The target is a protein containing the C-terminal nickel-binding domain of the transcription factor NikR, from Terriglobus albidus.

Target sequence: MRYEVQLELEDHHRMLSRVLQALEHAQAIVEHLTLDRRAGRLHCCLIAQVDSQRRARMESLLWKIHSVVRLSVYASPSPSTGCGRIP

Starting binder: GEIDEETDRAVLQAFAALILLIRAILNRFRRRRRREDGDGDFVISSEDVELLVEVYKEFKELMKKHPDYFANDFEEAKELFRALRRRIREAESN

Predicted starting complex, target first:
């Protein structure tokens, strides 16, 4: 199942690596990844392929990243090129 | 020192692509060490390493134009690239 994952993080050292590590632990495959830096924060949008029964674990692992300010997960693959819902 | 938005976006996209690629390769090395290597034809070639080095050099040149703005991004990429080079050297020593 493909999910669009939108993250907003405080712009600290190793934030992208922590996000990708959490996805790896959730057994998610990252198919697309974009980054944007706005207002001193890092906005990360990615497409994660993961079993639907593991979605909740993926979200839990991502929320454990201390610098995560916002996390949104949408269960429908979008034809758009990235974060369609960045504020 | 202002950075234009187009340059910032281009550097960040290159950074994201680089980190994603390095971590994917590192994960392949991790799987081989866990004794899944019966079908381990998935060893990165020397040509793939040289391509990665060239991409990393281009990324470094872009970041040098705005070193304070990209300092954290550069350190993250540098740490992962060092980890990758170490794993490749270990694999070549076997």
């Amino acid at each position: 199942m493909r999910y669009e994952v939108q993250l907003e993080l405080e712009d600290h050292h190793r934030m992208l690596s922590r996000v990708l590590q959490a996805l790896e632990h959730a057994q998610a495959i990252v198919e697309h990844l974009t980054l944007d830096r706005r207002a001193g924060r890092l906005h990360c949008c990615l497409i994660a392929q993961v079993d639907s029964q593991r979605r909740a674990r993926m979200e839990s692992l991502l929320w454990k990243i201390h610098s995560v300010v916002r996390l949104s997960v949408y269960a429908s693959p979008s034809p758009s090129t990235g974060c369609g819902r960045i504020p | 020192g202002e950075i234009d938005e187009e340059t910032d976006r281009a550097v960040l996209q290159a950074f994201a692509a680089l980190i994603l690629l390095i971590r994917a390769i590192l994960n392949r090395f991790r799987r081989r060490r866990r004794r899944e290597d019966g079908d381990g034809d998935f060893v990165i070639s020397s040509e793939d390493v040289e391509l990665l080095v060239e991409v990393y050099k281009e990324f470094k040149e872009l970041m040098k134009k705005h070193p304070d703005y990209f300092a954290n991004d550069f350190e993250e990429a540098k740490e992962l690239f060092r980890a990758l080079r170490r794993r490749i050297r270990e694999a070549e020593s076997n």

All structures here are predictions, and each effect comes from comparing modelled interfaces, not from measurement.

The first variant combines D8E, A17R and A83E, and its predicted effect is positive. Glu8, on the binder's first helix, is longer than the aspartate it replaces but still only grazes target Arg37. Positions 17 and 83 make no stable contact before or after, so the contacts don't explain the gain. This variant becomes the parent.

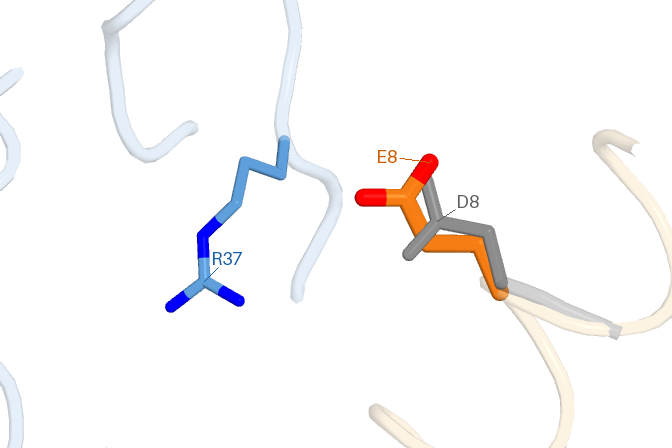
D8E beside target Arg37, with the old side chain in gray, the new one in orange and target residues in blue. In every panel, a dashed line is a polar contact in that particular model; the description keeps to bonds found in a majority of the models.

With E8L, N27G and E79K, predicted affinity decreases sharply, and the binder has no reliable pose. In the parent, Glu79 on the third helix hydrogen-bonds to target His13 and forms a salt bridge with target Arg14, which lysine would probably repel. Binder Asn27 also gives up a side chain that rested against target Glu24. The parent stays.

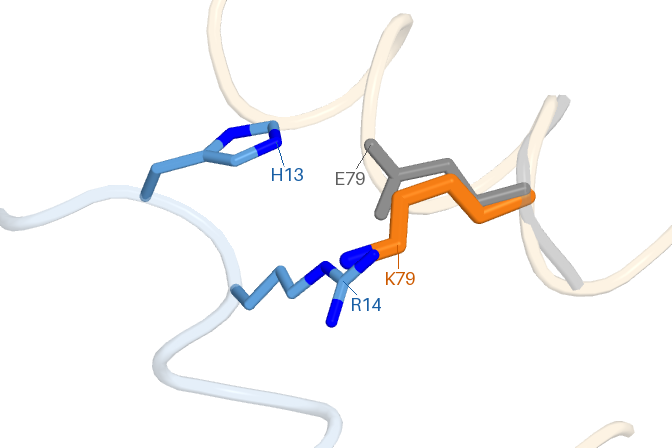
E79K near target His13 and Arg14, with the variant overlaid on the parent's pose.

R23F, A24Q, D37G and E76Q together make a better predicted binder. At binder position 23, a salt bridge to target Glu24 gives way to phenylalanine packing against target Leu20, Leu23 and Val30, a hydrophobic patch well suited to an aromatic ring. Binder Gln76 trades hydrogen bonds with target Ser17 for bonds to the backbone of His12 and Leu16. Binder Gln24 makes only glancing contact, and Gly37 none.

The pose shifts too: binder Glu8 gains a salt bridge to target Arg37, while binder Gln13 loses its hold on the target's strand. No single mutation can take the credit, and all four carry forward.

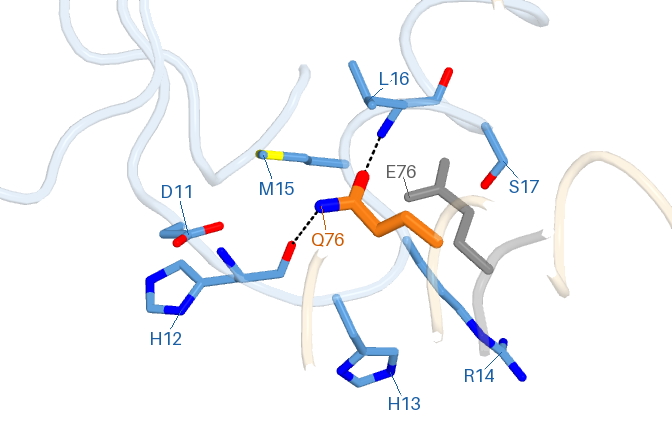
E76Q beside the target stretch from Asp11 to Ser17.

Adding Q13T, F74E and Q76N increases predicted affinity. Binder positions 13 and 74 have no lasting target contact either way. The shorter Asn76 keeps the hydrogen bonds to the backbone of target His12 and Leu16 and adds one to Met15. Its amide plausibly fits this loop-to-helix junction better, though the mutation is not tested alone. This is the new parent.

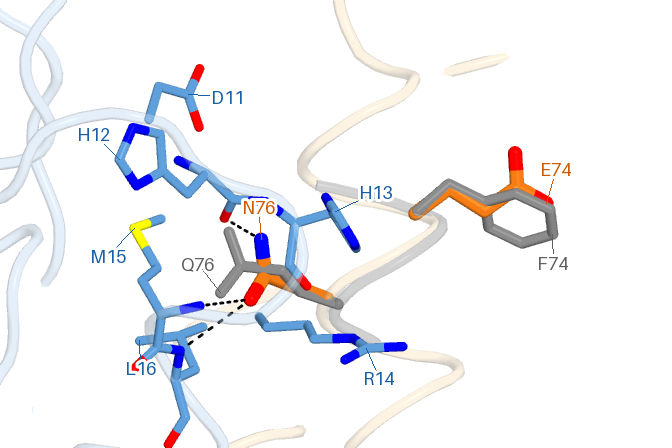
Q76N and F74E, with target residues Asp11 to Leu16.

The variant carrying L26M, D68E and N72I underperforms badly in silico, with no dependable pose. The parent's Asn72 hydrogen-bonds to the backbone of target Asp11, which an isoleucine side chain cannot do. Its Leu26 lies against target Leu20, while Asp68 sits in a loop without steady contact. Either contacting position could be responsible, and the parent is kept.

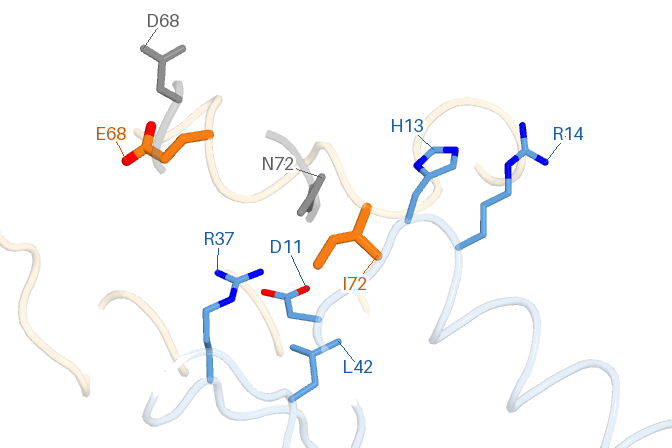
N72I and D68E, with target Asp11, His13, Arg14, Arg37 and Leu42.

For E8K, F70L, D73P and R87Y, the predicted effect is strongly negative, and the pose becomes uncertain. The parent's Glu8 and Asp73 both pair with target Arg37, and its Arg87 pairs with target Glu24. This variant removes all those partners, puts a positive charge where Glu8 was, and places a proline in a helix.

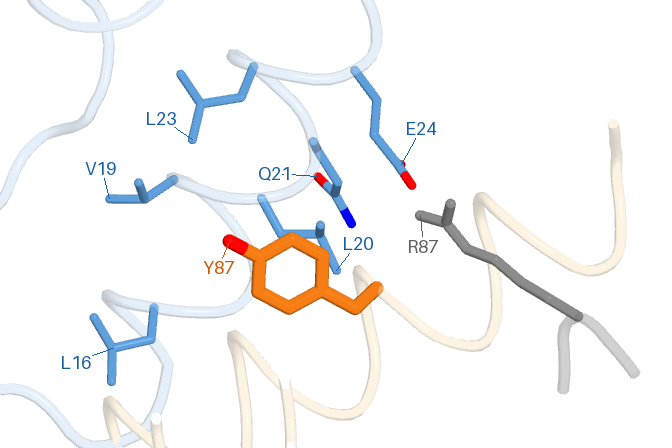
R87Y near target Leu20, Gln21 and Glu24, with the variant superposed on the parent's pose.

E8N, D73P and E83I yield a much poorer predicted binder. Ile83 does gain packing against target Ser17, Leu20 and Gln21, where glutamate only brushed Gln21. But neither Asn8 nor Pro73 can form a salt bridge with target Arg37, and the pose shifts. The lost charge pairing, or strain from the proline, may outweigh the new packing.

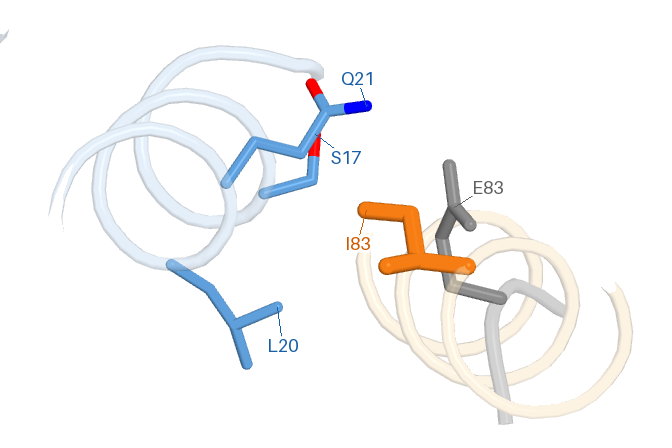
E83I against target Ser17, Leu20 and Gln21.

Predicted affinity decreases steeply with N27L, N76Y and R87Y, and no convincing pose emerges. Tyrosine is probably too bulky to take over the backbone hydrogen bonds of binder Asn76. The binder also loses Arg87, its partner for target Glu24, and changes Asn27, which rested on target Ile29.

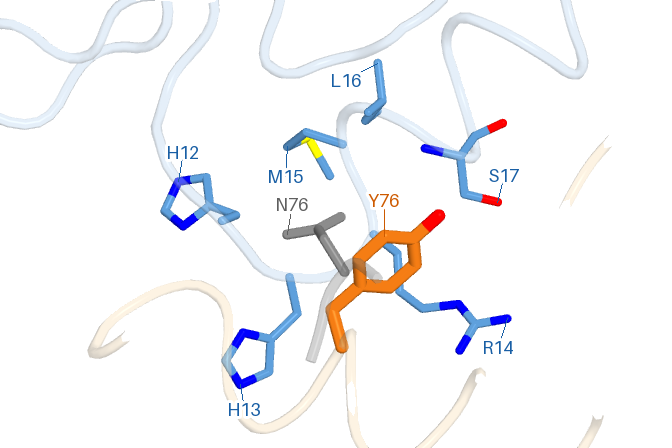
N76Y beside target residues His12 to Ser17.

A16K, F23I and E75N underperform the parent in silico by a wide margin, leaving the binder without a trustworthy placement. Binder Ala16 fits against the target strand at Leu33, Thr34 and Leu35, probably with little room for a long, charged lysine. Isoleucine at binder position 23 stays hydrophobic but may not span the patch that phenylalanine covers. Binder Glu75 had no stable contact to lose.

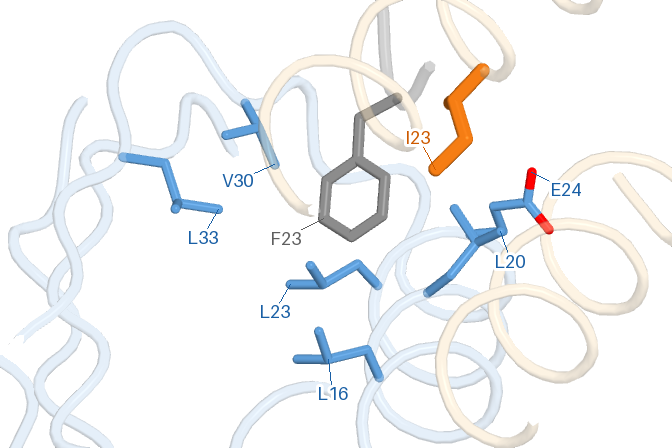
F23I near target Leu20, Leu23, Val30 and Leu33, with the variant overlaid on the parent's pose.

N27A, R32K, L84F and R87E leave predicted affinity essentially unchanged. Binder Ala27 only skims target Ile29, and positions 32 and 84 stay out of contact. More surprisingly, Glu87 replaces the salt bridge to target Glu24 with a nearby like charge. A new hydrogen bond from binder Gln24 to the backbone of target Val30 may compensate, or the bridge may matter little. The parent is retained.

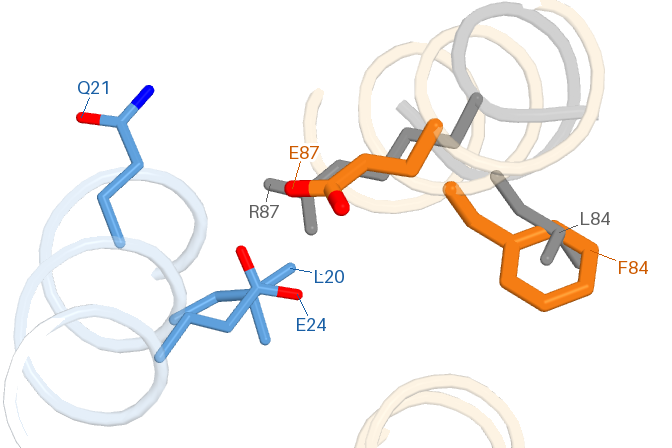
R87E and L84F, with target Leu20, Gln21 and Glu24.

The predicted effect of L26A, R30K and N72G is heavily negative, with no credible pose. Binder Leu26 and Asn72 lose the side chains that met target Leu20 and the backbone of target Asp11, and glycine may also loosen the third helix. Arg30 made only light contacts in the parent, so its conservative swap seems a less likely cause.

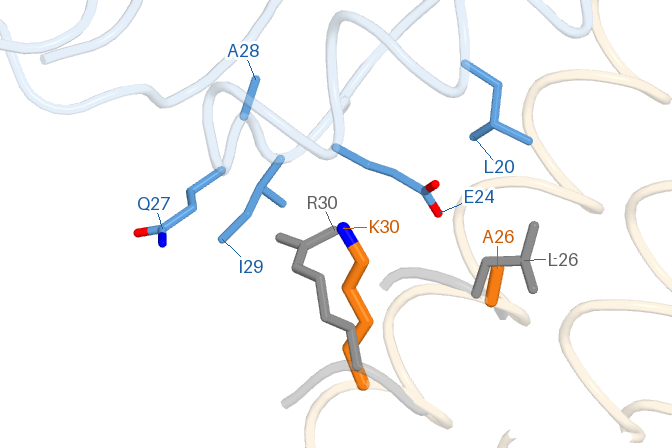
R30K and L26A near target Leu20, Glu24 and Gln27 to Ile29, with the variant superposed on the parent's pose.

E8N, L20A and R87Y make a far poorer predicted binder. Binder Leu20 packed against target Val30 and His32, whereas alanine just reaches target Leu33. Asn8 gives up the salt bridge to target Arg37, and Tyr87 leans on target Glu24 without pairing charges. Binder Arg30 picks up a salt bridge to that glutamate, which suggests the larger losses lie at positions 8 and 20.

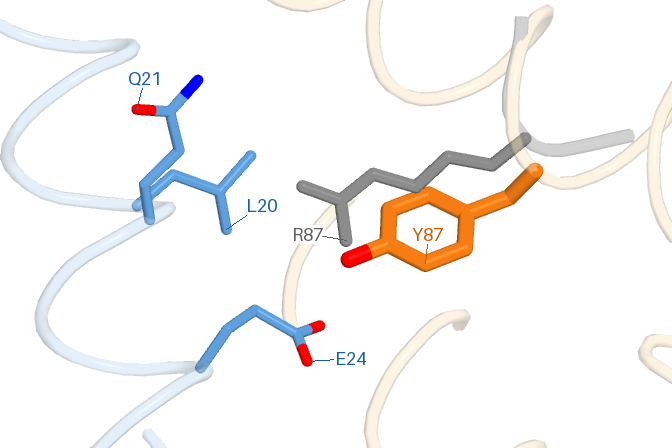
R87Y with target Leu20, Gln21 and Glu24.

With F23H, L26M and N76Q, predicted affinity decreases markedly. The binder's smaller, more polar His23 keeps target Leu20 and Val30 but loses Leu23 and Leu33, and its Met26 no longer holds target Leu20. Gln76 retains the hydrogen bond to the backbone of target Leu16 but not those to His12 and Met15. Both the hydrophobic and the polar contacts thin out.

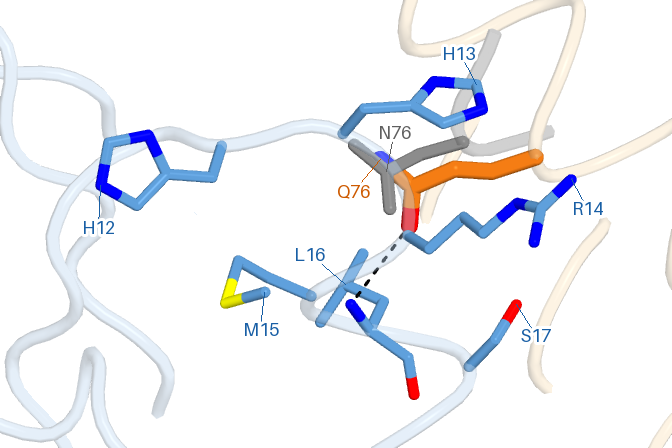
N76Q beside target residues His12 to Ser17.

A16V, L20F, F70R and D73N have a large negative predicted effect, and the model cannot place the binder with confidence. Val16 and Phe20 add bulk where the first helix already meets the target's strand, so crowding is a plausible cause. Near target Arg37, the binder also loses the charge of Asp73 and gains a potentially repulsive Arg70.

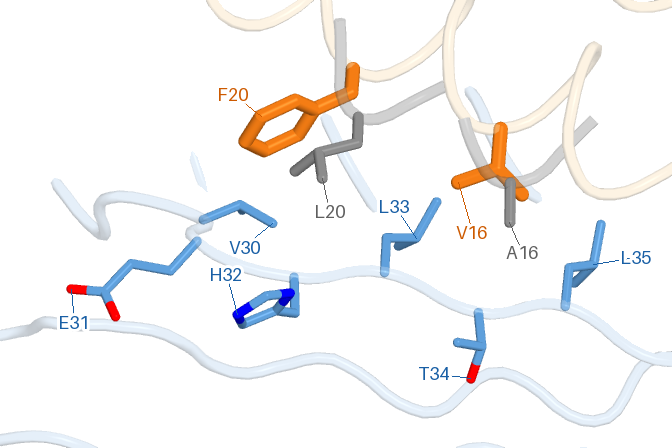
L20F and A16V along the target strand from Val30 to Leu35.

The combination of N76Q, R87E and S93A underperforms in silico. Binder Gln76 bonds to the backbone of target Leu16 and Ser17 but lets go of His12 and Met15, and the pose shifts. Glu87 loses the bridge to target Glu24, and position 93 stays clear of the target. Since R87E was tolerated in another combination, the longer amide at 76 is the likelier cause.

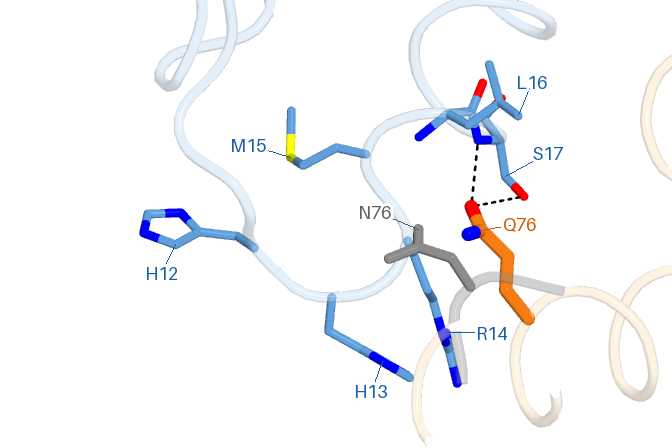
N76Q with the target segment from His12 to Ser17.

Q24E, L26M and E75W produce a much poorer predicted binder with no reliable pose. Binder Glu24 brings a negative charge near target Glu31, which glutamine touched lightly, and Trp75 adds bulk at a position without steady contact. Every variant containing L26M has fared badly, though always alongside other mutations.

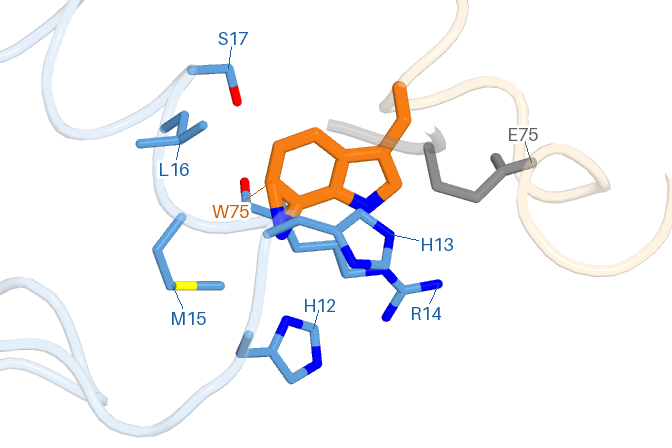
E75W near target residues His12 to Ser17.

R30T, Y69D and R87G decrease predicted affinity. Binder Thr30 packs against target Glu24, but with both arginines gone, neither position can pair with its charge. Asp69 loses the tyrosine's faint contact with target Arg37, and binder Ile19 and Asn76 slip off target Leu16 and Met15, respectively. The cause could be any of these small losses, and the parent stands.

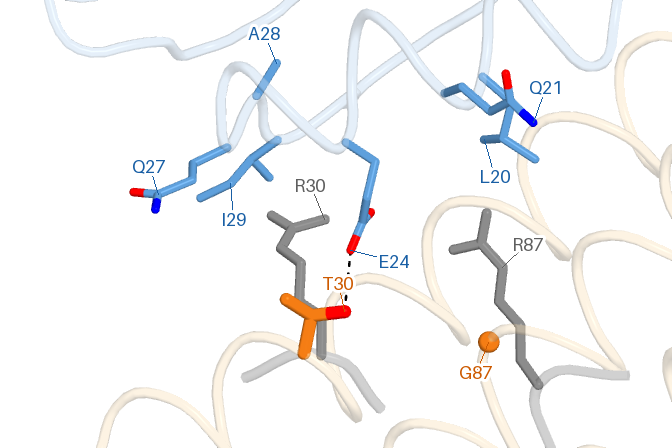
R30T and R87G, with target Leu20, Gln21, Glu24 and Gln27 to Ile29.

The best design overall is the fourth variant, a far better predicted binder than the start, with a confidently modelled interface. It carries D8E, Q13T, A17R, R23F, A24Q, D37G, F74E, E76N and A83E.

Final binder: GEIDEETERAVLTAFARLILLIFQILNRFRRRRRREGGDGDFVISSEDVELLVEVYKEFKELMKKHPDYFANDEENAKELFRELRRRIREAESN

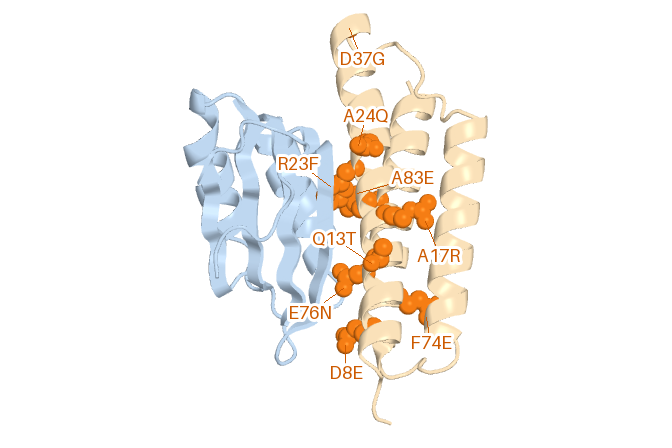
The final complex, with the target in pale blue, the binder in pale orange and side chains that differ from the start as orange spheres.

Against this target, the predictions favor a hydrophobic face on the binder's first helix: Leu12, Phe15, Ala16, Ile19, Leu20, Phe23 and Leu26. With Leu80 from the third helix, these cover target Leu16, Leu20, Leu23, Val30, Leu33 and Leu35. Size appears to matter, with a small side chain preferred at 16, leucine at 20 and 26, and a nonpolar aromatic ring at 23.

Around that core, they favor short amides at binder positions 72 and 76 to hydrogen-bond with the target's backbone between Asp11 and Leu16, and acids at 8 and 73 to pair with target Arg37. The salt bridge from binder Arg87 to target Glu24 looks more negotiable.

Because mutations always came in groups, these preferences are inferences. The modelled results argue against positive charge near target Arg37, proline or glycine in the binder's third helix, extra bulk at binder positions 16, 20 and 76, and smaller side chains at 20, 23 and 26.